# Antibody Fv variants against replication factor C subunit 2

The target is replication factor C subunit 2 from Pentapetalae, possibly a single domain of it.

Target sequence: MFQVIPGEVAQALFSASRSGSFDLAEKEVHSIIAKGYPVSQMLSQLYEMVVEADDVSDEHKARICKKFAEDDKNNRLNQWTR

Starting Fv, with heavy (HC) and light (LC) chains each numbered sequentially: VH: QVQLVQSGAEVKKPGSSVKVSCKASGGIFKVFRLSWVRQAPGQGLEWMGWIRVFDSKTNYAQKFQGRVIITADESSNTAYMELNSLKSEDTAVYYCAKMQYSGYISGGSISIRTLMIWGQGTMVTVSS VL: DIVLTQTPLSLPVSLGDQASISCRSSQSLLDSNGNTYLHWYLQKPGQSPKLLIYKVSNRASGVPDRFSGSGSGTDFTLKISRVEAEDLGVYFCSQYDSAKRWTFGAGTKLELK

Computed backbone of the complex, before any changes:
Amino acid sequence: MFQVIPGEVAQALFSASRSGSFDLAEKEVHSIIAKGYPVSQMLSQLYEMVVEADDVSDEHKARICKKFAEDDKNNRLNQWTR
Amino acid sequence: QVQLVQSGAEVKKPGSSVKVSCKASGGIFKVFRLSWVRQAPGQGLEWMGWIRVFDSKTNYAQKFQGRVIITADESSNTAYMELNSLKSEDTAVYYCAKMQYSGYISGGSISIRTLMIWGQGTMVTVSS
Amino acid sequence: DIVLTQTPLSLPVSLGDQASISCRSSQSLLDSNGNTYLHWYLQKPGQSPKLLIYKVSNRASGVPDRFSGSGSGTDFTLKISRVEAEDLGVYFCSQYDSAKRWTFGAGTKLELK
């Protein structure tokens, strides 16, 4: 099992995701994968942070989770390996 | 506006299983965290576990680990609690309850993390 | 596991009395972010529990101002300044902790003398 992604790194992905900026979220995903964390670990931590957020509407939570689920299903997140 | 409506009362024999349903209306079911809480007659409330609907992650109270299975079906906006190997001590009202993460106050929202919305309860009687 | 101890377990009152219910936790409920997820519920006969006070001292929507909550750390109190007939029932304190677990006090039955 891979180690847990550091809190500040996971927070940066969460912040980018909630901003609605596709470019910022993509940059953070790329960085995490480049450090060797598996996509499944990244998504598990992101989903936990999103669902438990105190200042994000349920509609926004659903949009974030759906976007990453769609990108994962389409294998798009893995294509940023370097 | 979120409402939780549970299935009807059940009478079961010891050793059997029961599966109670909790249908949600309103809100966005996909992002719910739902708990199951039971109450034996004349007794207090006992948390059994929760499910995070989006990825079906569960957390069970130690007392129920191995006997309880909590699931959710997004297509019907329904969560389920199955309790196996029933004993007379399992006679109780079973509630589902939705976690609420934020509250509203003057000047904005605050973190509250409470079980705000409850189903009406389902009586399960275990008798021979 | 965090244990919540409520006292008294039964509280006989006359209408118009002040009532006070204690909830004590086995460890501090102050989390690392400065939050205390200590809540109070009222369960009237034949009904589901209903949220009364959230996060120590905040009244839920529609809860009259005769209800107040206070406390910190391990010691918490629910007060009713003038008991009315609609207030009768069982009061539970509850907590949500950093392990994402719920626990409840045993309840305090508010009933007429």

Every structure and every statement about binding here comes from a computed prediction, not a measurement.

## 1. HC V31I

In the HC V31I variant, the predicted bond with the target is about as strong as in the starting design. HC Val31, in CDR-H1, rests against Asp58, Lys61 and Ala62 on a target helix. Isoleucine keeps only the Asp58 contact, so its extra carbon buys no additional packing in this setting. The starting sequence remains the working design.

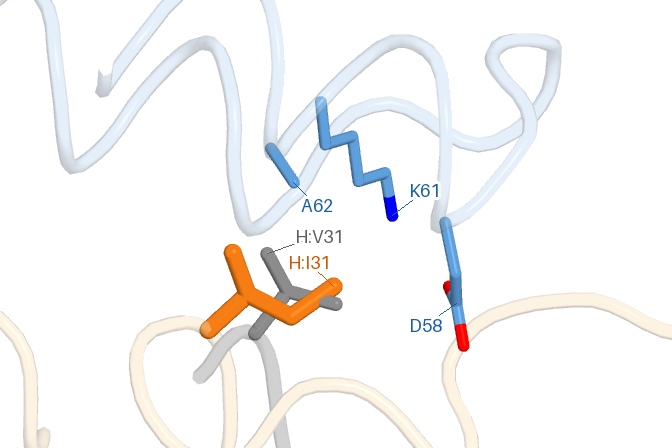
HC V31I beside target Asp58, Lys61 and Ala62, with the old side chain in gray, the new one in orange and target residues in blue. Throughout, dashed lines are the polar contacts of just the one model drawn; the description keeps to bonds found in a majority of the models.

## 2. HC R52Y

Predicted engagement of the target by the HC R52Y variant wanes. HC Arg52, in CDR-H2, lies against target Glu48 and Val51, a suitable place for a flexible side chain with a positive tip. With tyrosine, the Fv has no reliable modelled pose. A rigid, neutral ring may be a poor substitute beside this acidic surface, and arginine stays.

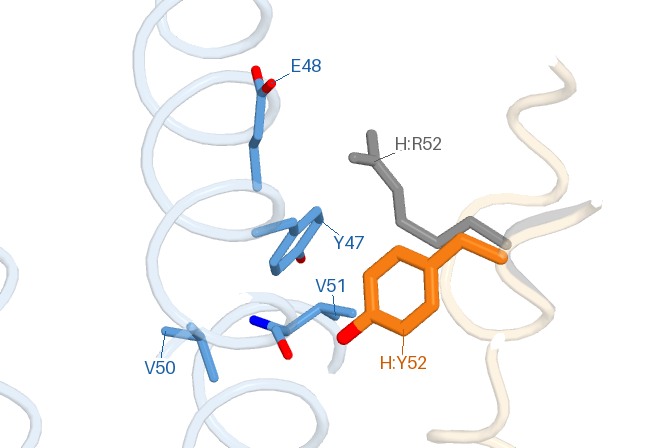
HC R52Y, overlaid on the earlier design's pose, with target Tyr47, Glu48, Val50 and Val51.

## 3. LC Y37K

Variant LC Y37K is predicted to be affinity-lowering. LC Tyr37, in CDR-L1, only grazes target Asp54. Lysine could in principle pair with that carboxylate, but the variant cannot be placed on the target with confidence. So marginal a contact does not explain the loss; the tyrosine may instead help support the antibody's own loops. It is retained.

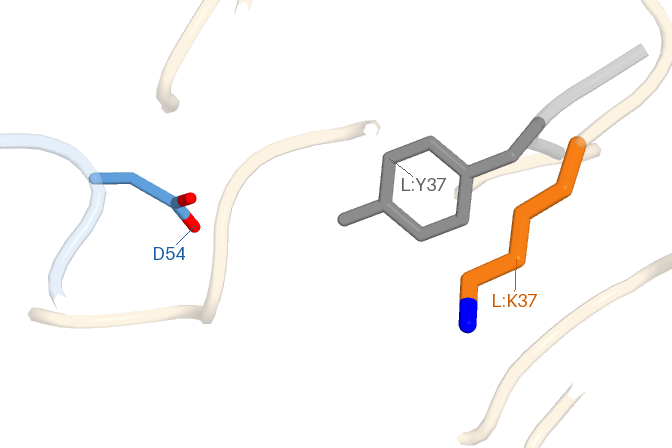
LC Y37K, overlaid on the earlier design's pose, near target Asp54.

## 4. HC F54L

When HC F54L is introduced into the working design, predicted binding is left essentially unchanged. HC Phe54, in CDR-H2, packs against target Tyr47 and Cys65, and leucine reaches the same residues. This patch appears to need a sizeable nonpolar group without insisting on an aromatic ring. With no gain from the exchange, the working design keeps phenylalanine.

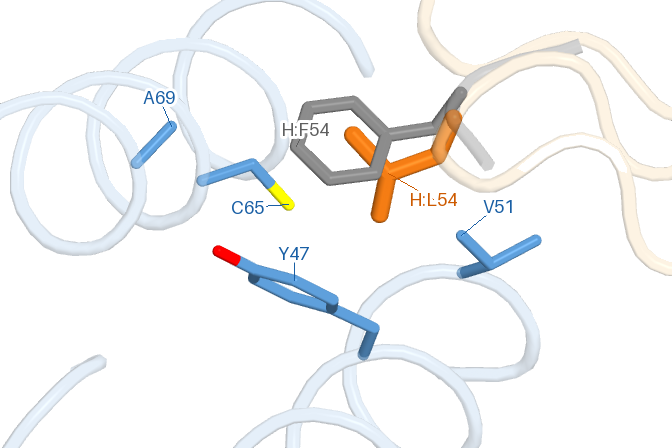
HC F54L among target Tyr47, Val51, Cys65 and Ala69.

## 5. HC K30I

The predicted effect of HC K30I on affinity is strongly beneficial. HC Lys30, in CDR-H1, has no lasting contact with the target, whereas isoleucine settles against target Ala62 and Lys66. A branched hydrocarbon suits the alanine methyl group and the aliphatic stem of a lysine, and the mutation also removes a positive charge from the neighbourhood of target Lys66.

Other contacts appear as well. HC Arg33 gains a salt bridge to target Glu48, and HC Arg52 hydrogen-bonds to both the side chain and backbone of target Ser44. The new packing may therefore help seat neighbouring parts of the Fv. This variant becomes the working design.

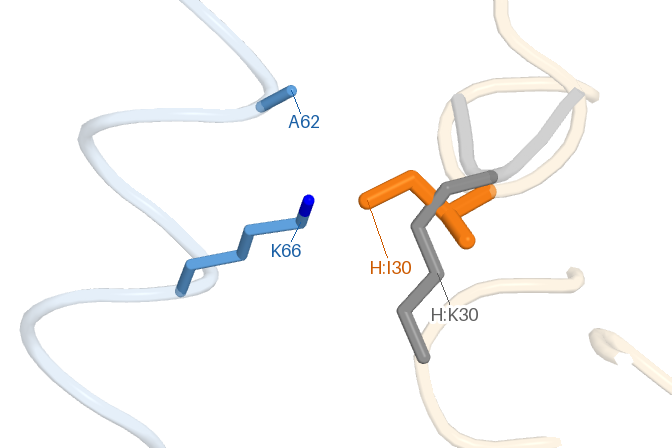
HC K30I next to target Ala62 and Lys66.

## 6. HC S102Q

In the HC S102Q variant, the bond with the target is predicted to be stronger than in the working design. HC Ser102, in CDR-H3, sits against Asp54 in a target loop. Glutamine preserves that contact and adds a hydrogen bond to the backbone of target Val56, while HC Tyr101 gains one to target Glu52. The longer, neutral amide probably reaches main-chain atoms that serine cannot. The mutation is carried forward, making the working design HC K30I+S102Q.

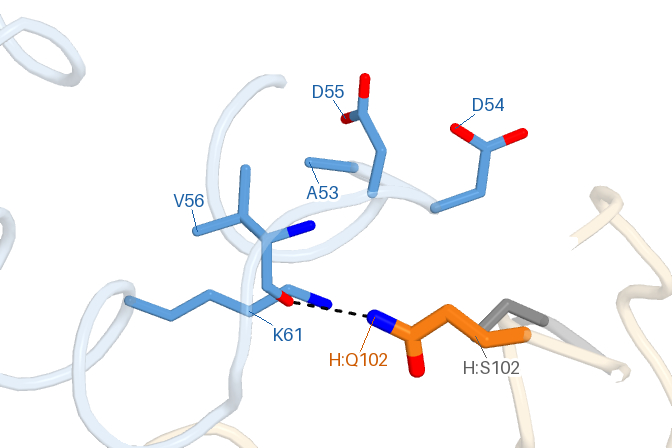
HC S102Q with target Ala53, Asp54, Asp55, Val56 and Lys61.

## 7. HC Q102L

Engagement of the target by the HC Q102L variant falls sharply in the prediction. HC Gln102 contacts target Asp54 and bonds to the Val56 backbone; with leucine, no dependable pose emerges. Leucine is of broadly similar size, but its side chain cannot form hydrogen bonds. This suggests that polarity matters here more than filling space. Glutamine stays.

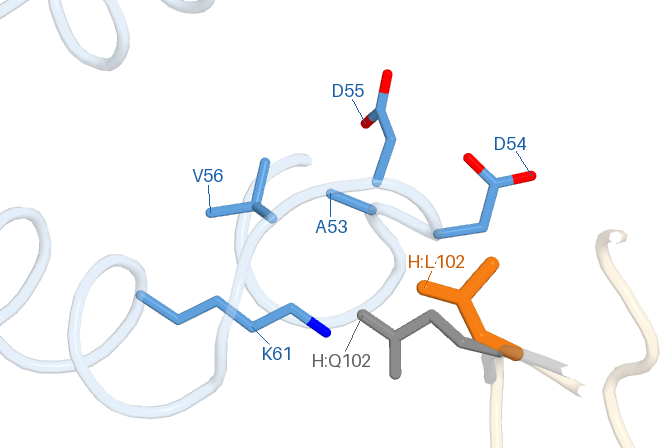
HC Q102L, overlaid on the earlier design's pose, with target Ala53 through Val56 and Lys61.

## 8. HC V31F

Variant HC V31F is predicted to be strongly affinity-lowering. Phenylalanine keeps the valine's contacts with target Asp58, Lys61 and Ala62 and extends to Val51 and Cys65. HC Arg52 also gains a salt bridge to target Glu52, and HC Phe54 touches target Val51.

The costs lie elsewhere. HC Ile30 loses its packing on target Ala62 and Lys66, HC Arg33 loses its bridge to target Glu48, and HC Asp55 comes close to that same glutamate, bringing like charges together. The ring seems too bulky to fit without displacing its neighbours, so touching more of the target is no guarantee of a better interface. Valine is kept.

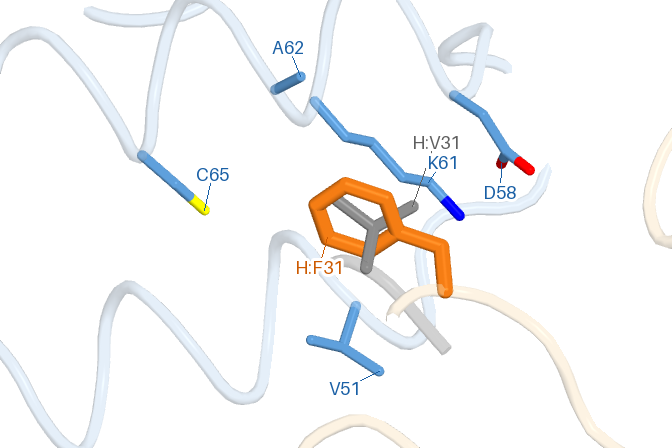
HC V31F among target Val51, Asp58, Lys61, Ala62 and Cys65.

## 9. HC R113S

When HC R113S is introduced into the working design, predicted binding is greatly weakened. HC Arg113, in CDR-H3, pairs with target Asp54 in the starting design, but now forms a salt bridge with target Glu52 and a hydrogen bond to its backbone. Serine has neither the charge nor the reach for this role, and the variant's position on the target becomes uncertain. The arginine looks like an anchor on this acidic stretch and is retained.

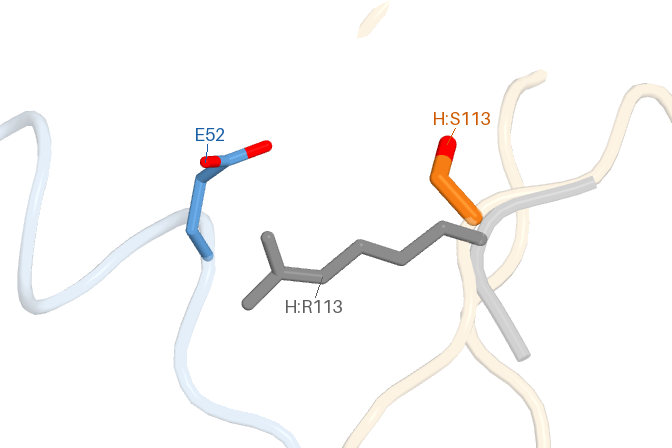
HC R113S, overlaid on the earlier design's pose, near target Glu52.

## 10. HC Q102E

The expected effect of HC Q102E on affinity is strongly detrimental. Glutamate has nearly the shape of glutamine, but is negatively charged and cannot donate a hydrogen bond. The contacts with target Asp54 and the Val56 backbone give way to a close approach to target Asp58, another negative charge. Further off, HC Ile30 leaves target Ala62, HC Arg33 loses its bridge to target Glu48, and HC Arg52 loses a hydrogen bond to target Ser44.

Taken with the serine and leucine results, this points to a site that prefers a neutral hydrogen-bond donor with some reach. Glutamine remains in place.

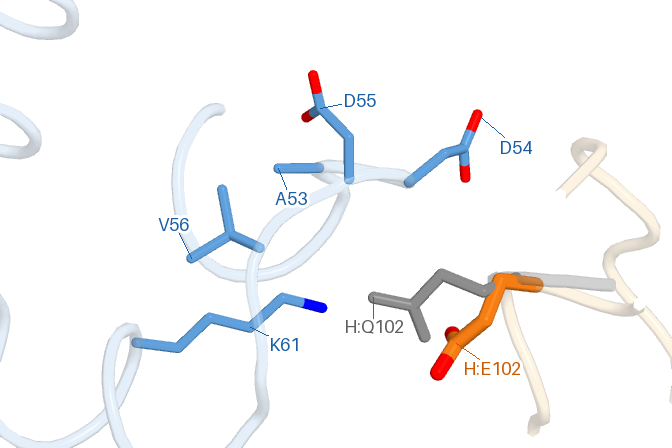
HC Q102E with target Ala53 through Val56 and Lys61.

## 11. HC V31I

In the HC V31I variant, now built on HC K30I+S102Q, the predicted bond with the target is stronger than in the working design. Isoleucine holds the valine's contacts with target Asp58, Lys61 and Ala62, adds Cys65, and makes a hydrogen bond through its own backbone to target Tyr47.

The pose shifts too. HC Arg52 packs against target Ser44, HC Phe54 reaches target Leu43, and HC Gln102 bonds to the backbone of target Glu52. In exchange, HC Arg33 gives up its salt bridge to target Glu52, and HC Arg52 loses its packing and salt bridge with target Glu48.

The same mutation made no real difference in variant 1, so its value evidently depends on the background, although the roles of HC Ile30 and Gln102 cannot be separated. A small increase in bulk seems to fit here where phenylalanine does not. The working design becomes HC K30I+V31I+S102Q.

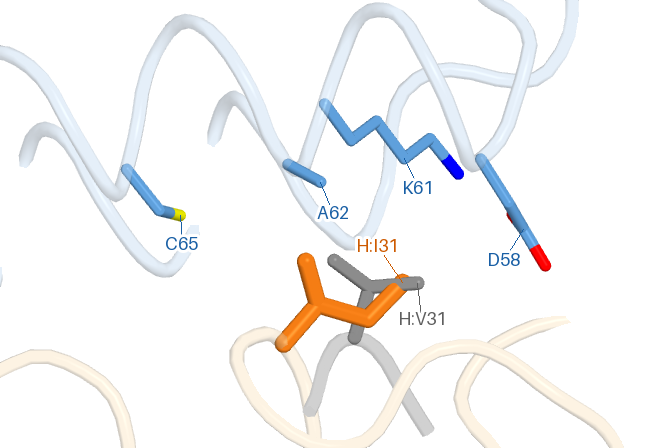
HC V31I beside target Asp58, Lys61, Ala62 and Cys65.

## 12. HC S111G

Predicted engagement of the target by the HC S111G variant persists essentially unchanged. HC Ser111, in CDR-H3, hydrogen-bonds to target Glu52, while glycine makes no sustained contact. The bond appears dispensable, perhaps because other CDR-H3 residues, including HC Arg113, also engage that glutamate. The working design keeps serine.

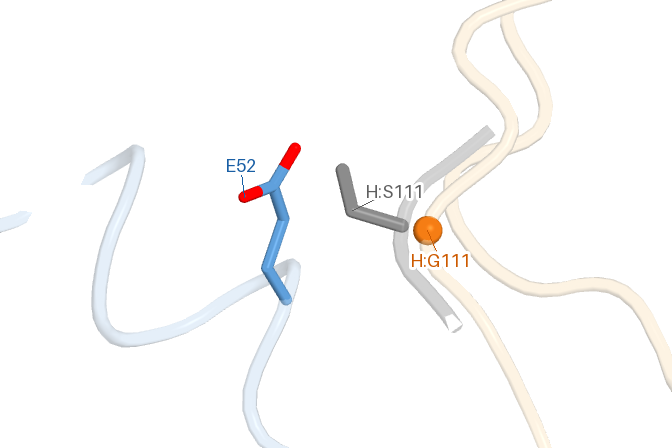
HC S111G near target Glu52.

## 13. HC Y101N

Variant HC Y101N is expected to be strongly affinity-lowering. HC Tyr101, in CDR-H3, lies against Val51 and Glu52 on a target helix. With asparagine, the modelled complex has no trustworthy arrangement. A short amide can still hydrogen-bond, but probably cannot replace the broad surface that the ring offers to the valine and the glutamate's stem. Tyrosine stays.

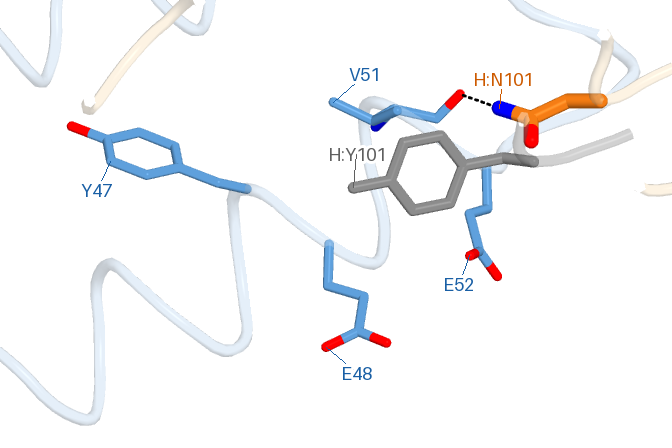
HC Y101N with target Tyr47, Glu48, Val51 and Glu52.

## 14. HC F54K

When HC F54K is introduced into the working design, binding is predicted to be much weaker. By now HC Phe54 sits in a largely nonpolar patch formed by target Leu43, Tyr47, Cys65 and Ala69. The lysine variant yields no convincing pose. Burying a charge here, near target Lys66, is likely to be costly. Since leucine was tolerated in the starting design, hydrophobic character seems to be the main requirement. Phenylalanine is retained.

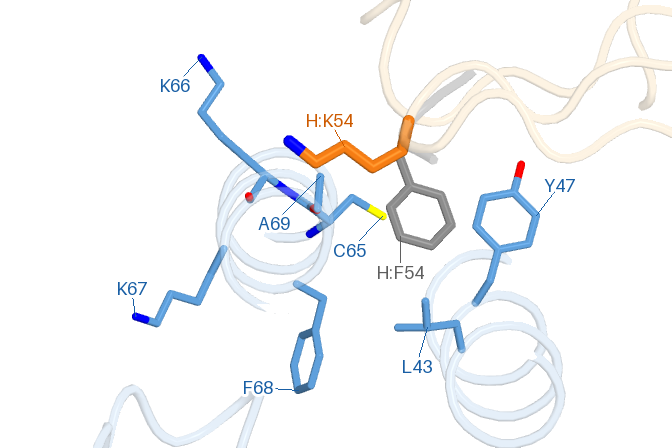
HC F54K, overlaid on the earlier design's pose, with target Leu43, Tyr47 and Cys65 through Ala69.

## 15. HC R52M

The computed effect of HC R52M on affinity is strongly detrimental. HC Arg52 hydrogen-bonds to target Ser44 and packs against Ser44 and Tyr47. Methionine touches target Val51 instead, and the Fv moves. HC Ile31 loses its backbone bond to target Tyr47, HC Phe54 leaves target Leu43, and HC Gln102 loses its bond to the target Glu52 backbone.

New links from HC Arg33 and Arg113 to target Glu52, and from HC Ser109 to the target Asp54 backbone, do not compensate. As neither methionine nor tyrosine serves here, the position probably needs arginine's combination of length and a charged, hydrogen-bonding tip. The mutation is dropped.

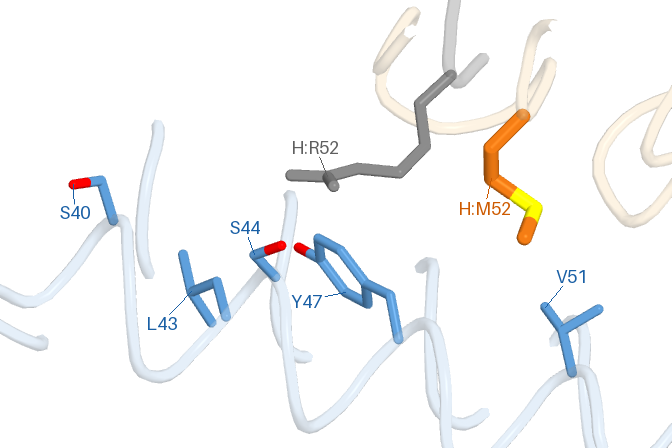
HC R52M with target Ser40, Leu43, Ser44, Tyr47 and Val51.

## 16. HC S109G

In the HC S109G variant, the modelled bond with the target is about as strong as in the working design. HC Ser109, in CDR-H3, hydrogen-bonds to target Asp54, which glycine only brushes. As at HC position 111, the hydroxyl seems to contribute little, possibly because water can satisfy the carboxylate about as well. The working design is unchanged.

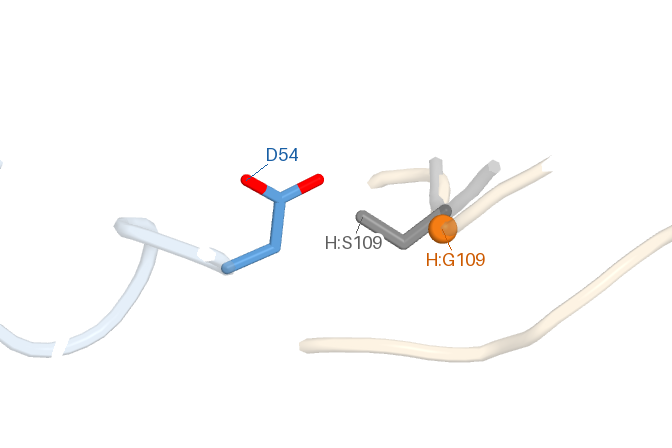
HC S109G near target Asp54.

## 17. HC D55G

Predicted engagement of the target by the HC D55G variant drops steeply. HC Asp55, in CDR-H2, has only glancing contact with target Leu43 and Asp72, and glycine has no stable contact at all. Yet the pose changes: HC Ile31 loses its backbone bond to target Tyr47, and HC Arg52 no longer packs against target Ser44 and Tyr47. HC Arg52 bridges to target Glu48 instead, and HC Arg33 and Arg113 gain links to target Glu52.

The aspartate's own contacts do not account for this result. It may hold CDR-H2 in a shape that the more flexible glycine fails to maintain. Aspartate is kept.

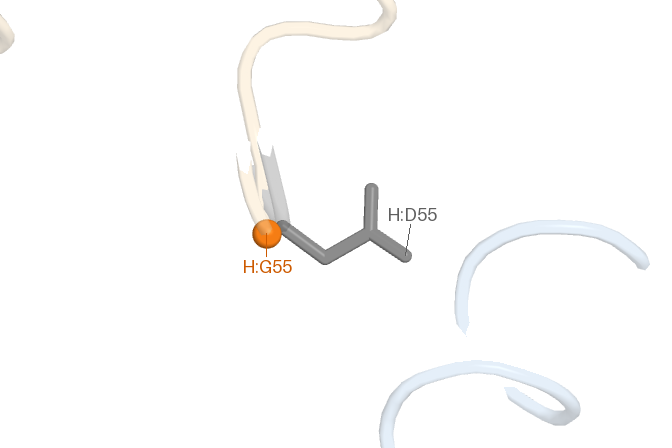
HC D55G, with the earlier binder overlaid on the variant's pose and no target residue near enough to be drawn.

## Final design and what the target favors

The best design overall is HC K30I+V31I+S102Q. It has a confidently modelled interface and is predicted to bind far better than the starting Fv.

Final sequence: VH: QVQLVQSGAEVKKPGSSVKVSCKASGGIFIIFRLSWVRQAPGQGLEWMGWIRVFDSKTNYAQKFQGRVIITADESSNTAYMELNSLKSEDTAVYYCAKMQYQGYISGGSISIRTLMIWGQGTMVTVSS VL: DIVLTQTPLSLPVSLGDQASISCRSSQSLLDSNGNTYLHWYLQKPGQSPKLLIYKVSNRASGVPDRFSGSGSGTDFTLKISRVEAEDLGVYFCSQYDSAKRWTFGAGTKLELK

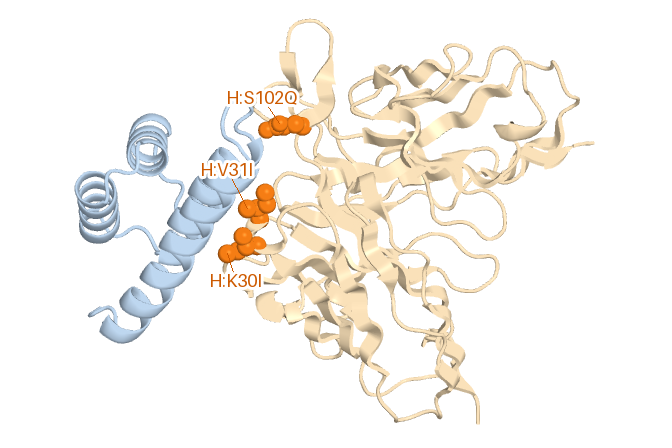
The whole final complex, with the target in pale blue, the Fv in pale orange and side chains that differ from the start as orange spheres.

The predictions favor nonpolar packing on the target's helices. Isoleucine suits HC position 30, against target Ala62 and Lys66, and, in the improved background, HC position 31, against target Asp58, Lys61, Ala62 and Cys65. HC position 54 needs a sizeable hydrophobic side chain for the patch around target Tyr47 and Cys65, and HC position 101 favors the tyrosine ring over target Val51 and Glu52.

Around the target's acidic residues, the models favor positive charges and neutral donors. HC Arg113 pairs with target Glu52, HC Arg52 holds target Ser44 and Tyr47, and HC Gln102 bonds to the backbone of target Glu52 and Ala53. HC Arg33 and LC Lys100 bridge to target Glu48, and HC Ile28 packs on target Asp58 and Glu59, though none of these was mutated. HC Ser109 and Ser111 can each be replaced by glycine with little predicted effect.

The predictions argue against a bulky ring at HC 31, lysine at HC 54, a nonpolar or acidic residue at HC 102, a small side chain at HC 101, and loss of arginine at HC 52 or 113. They also favor keeping HC Asp55 and LC Tyr37, which appear to matter despite hardly meeting the target.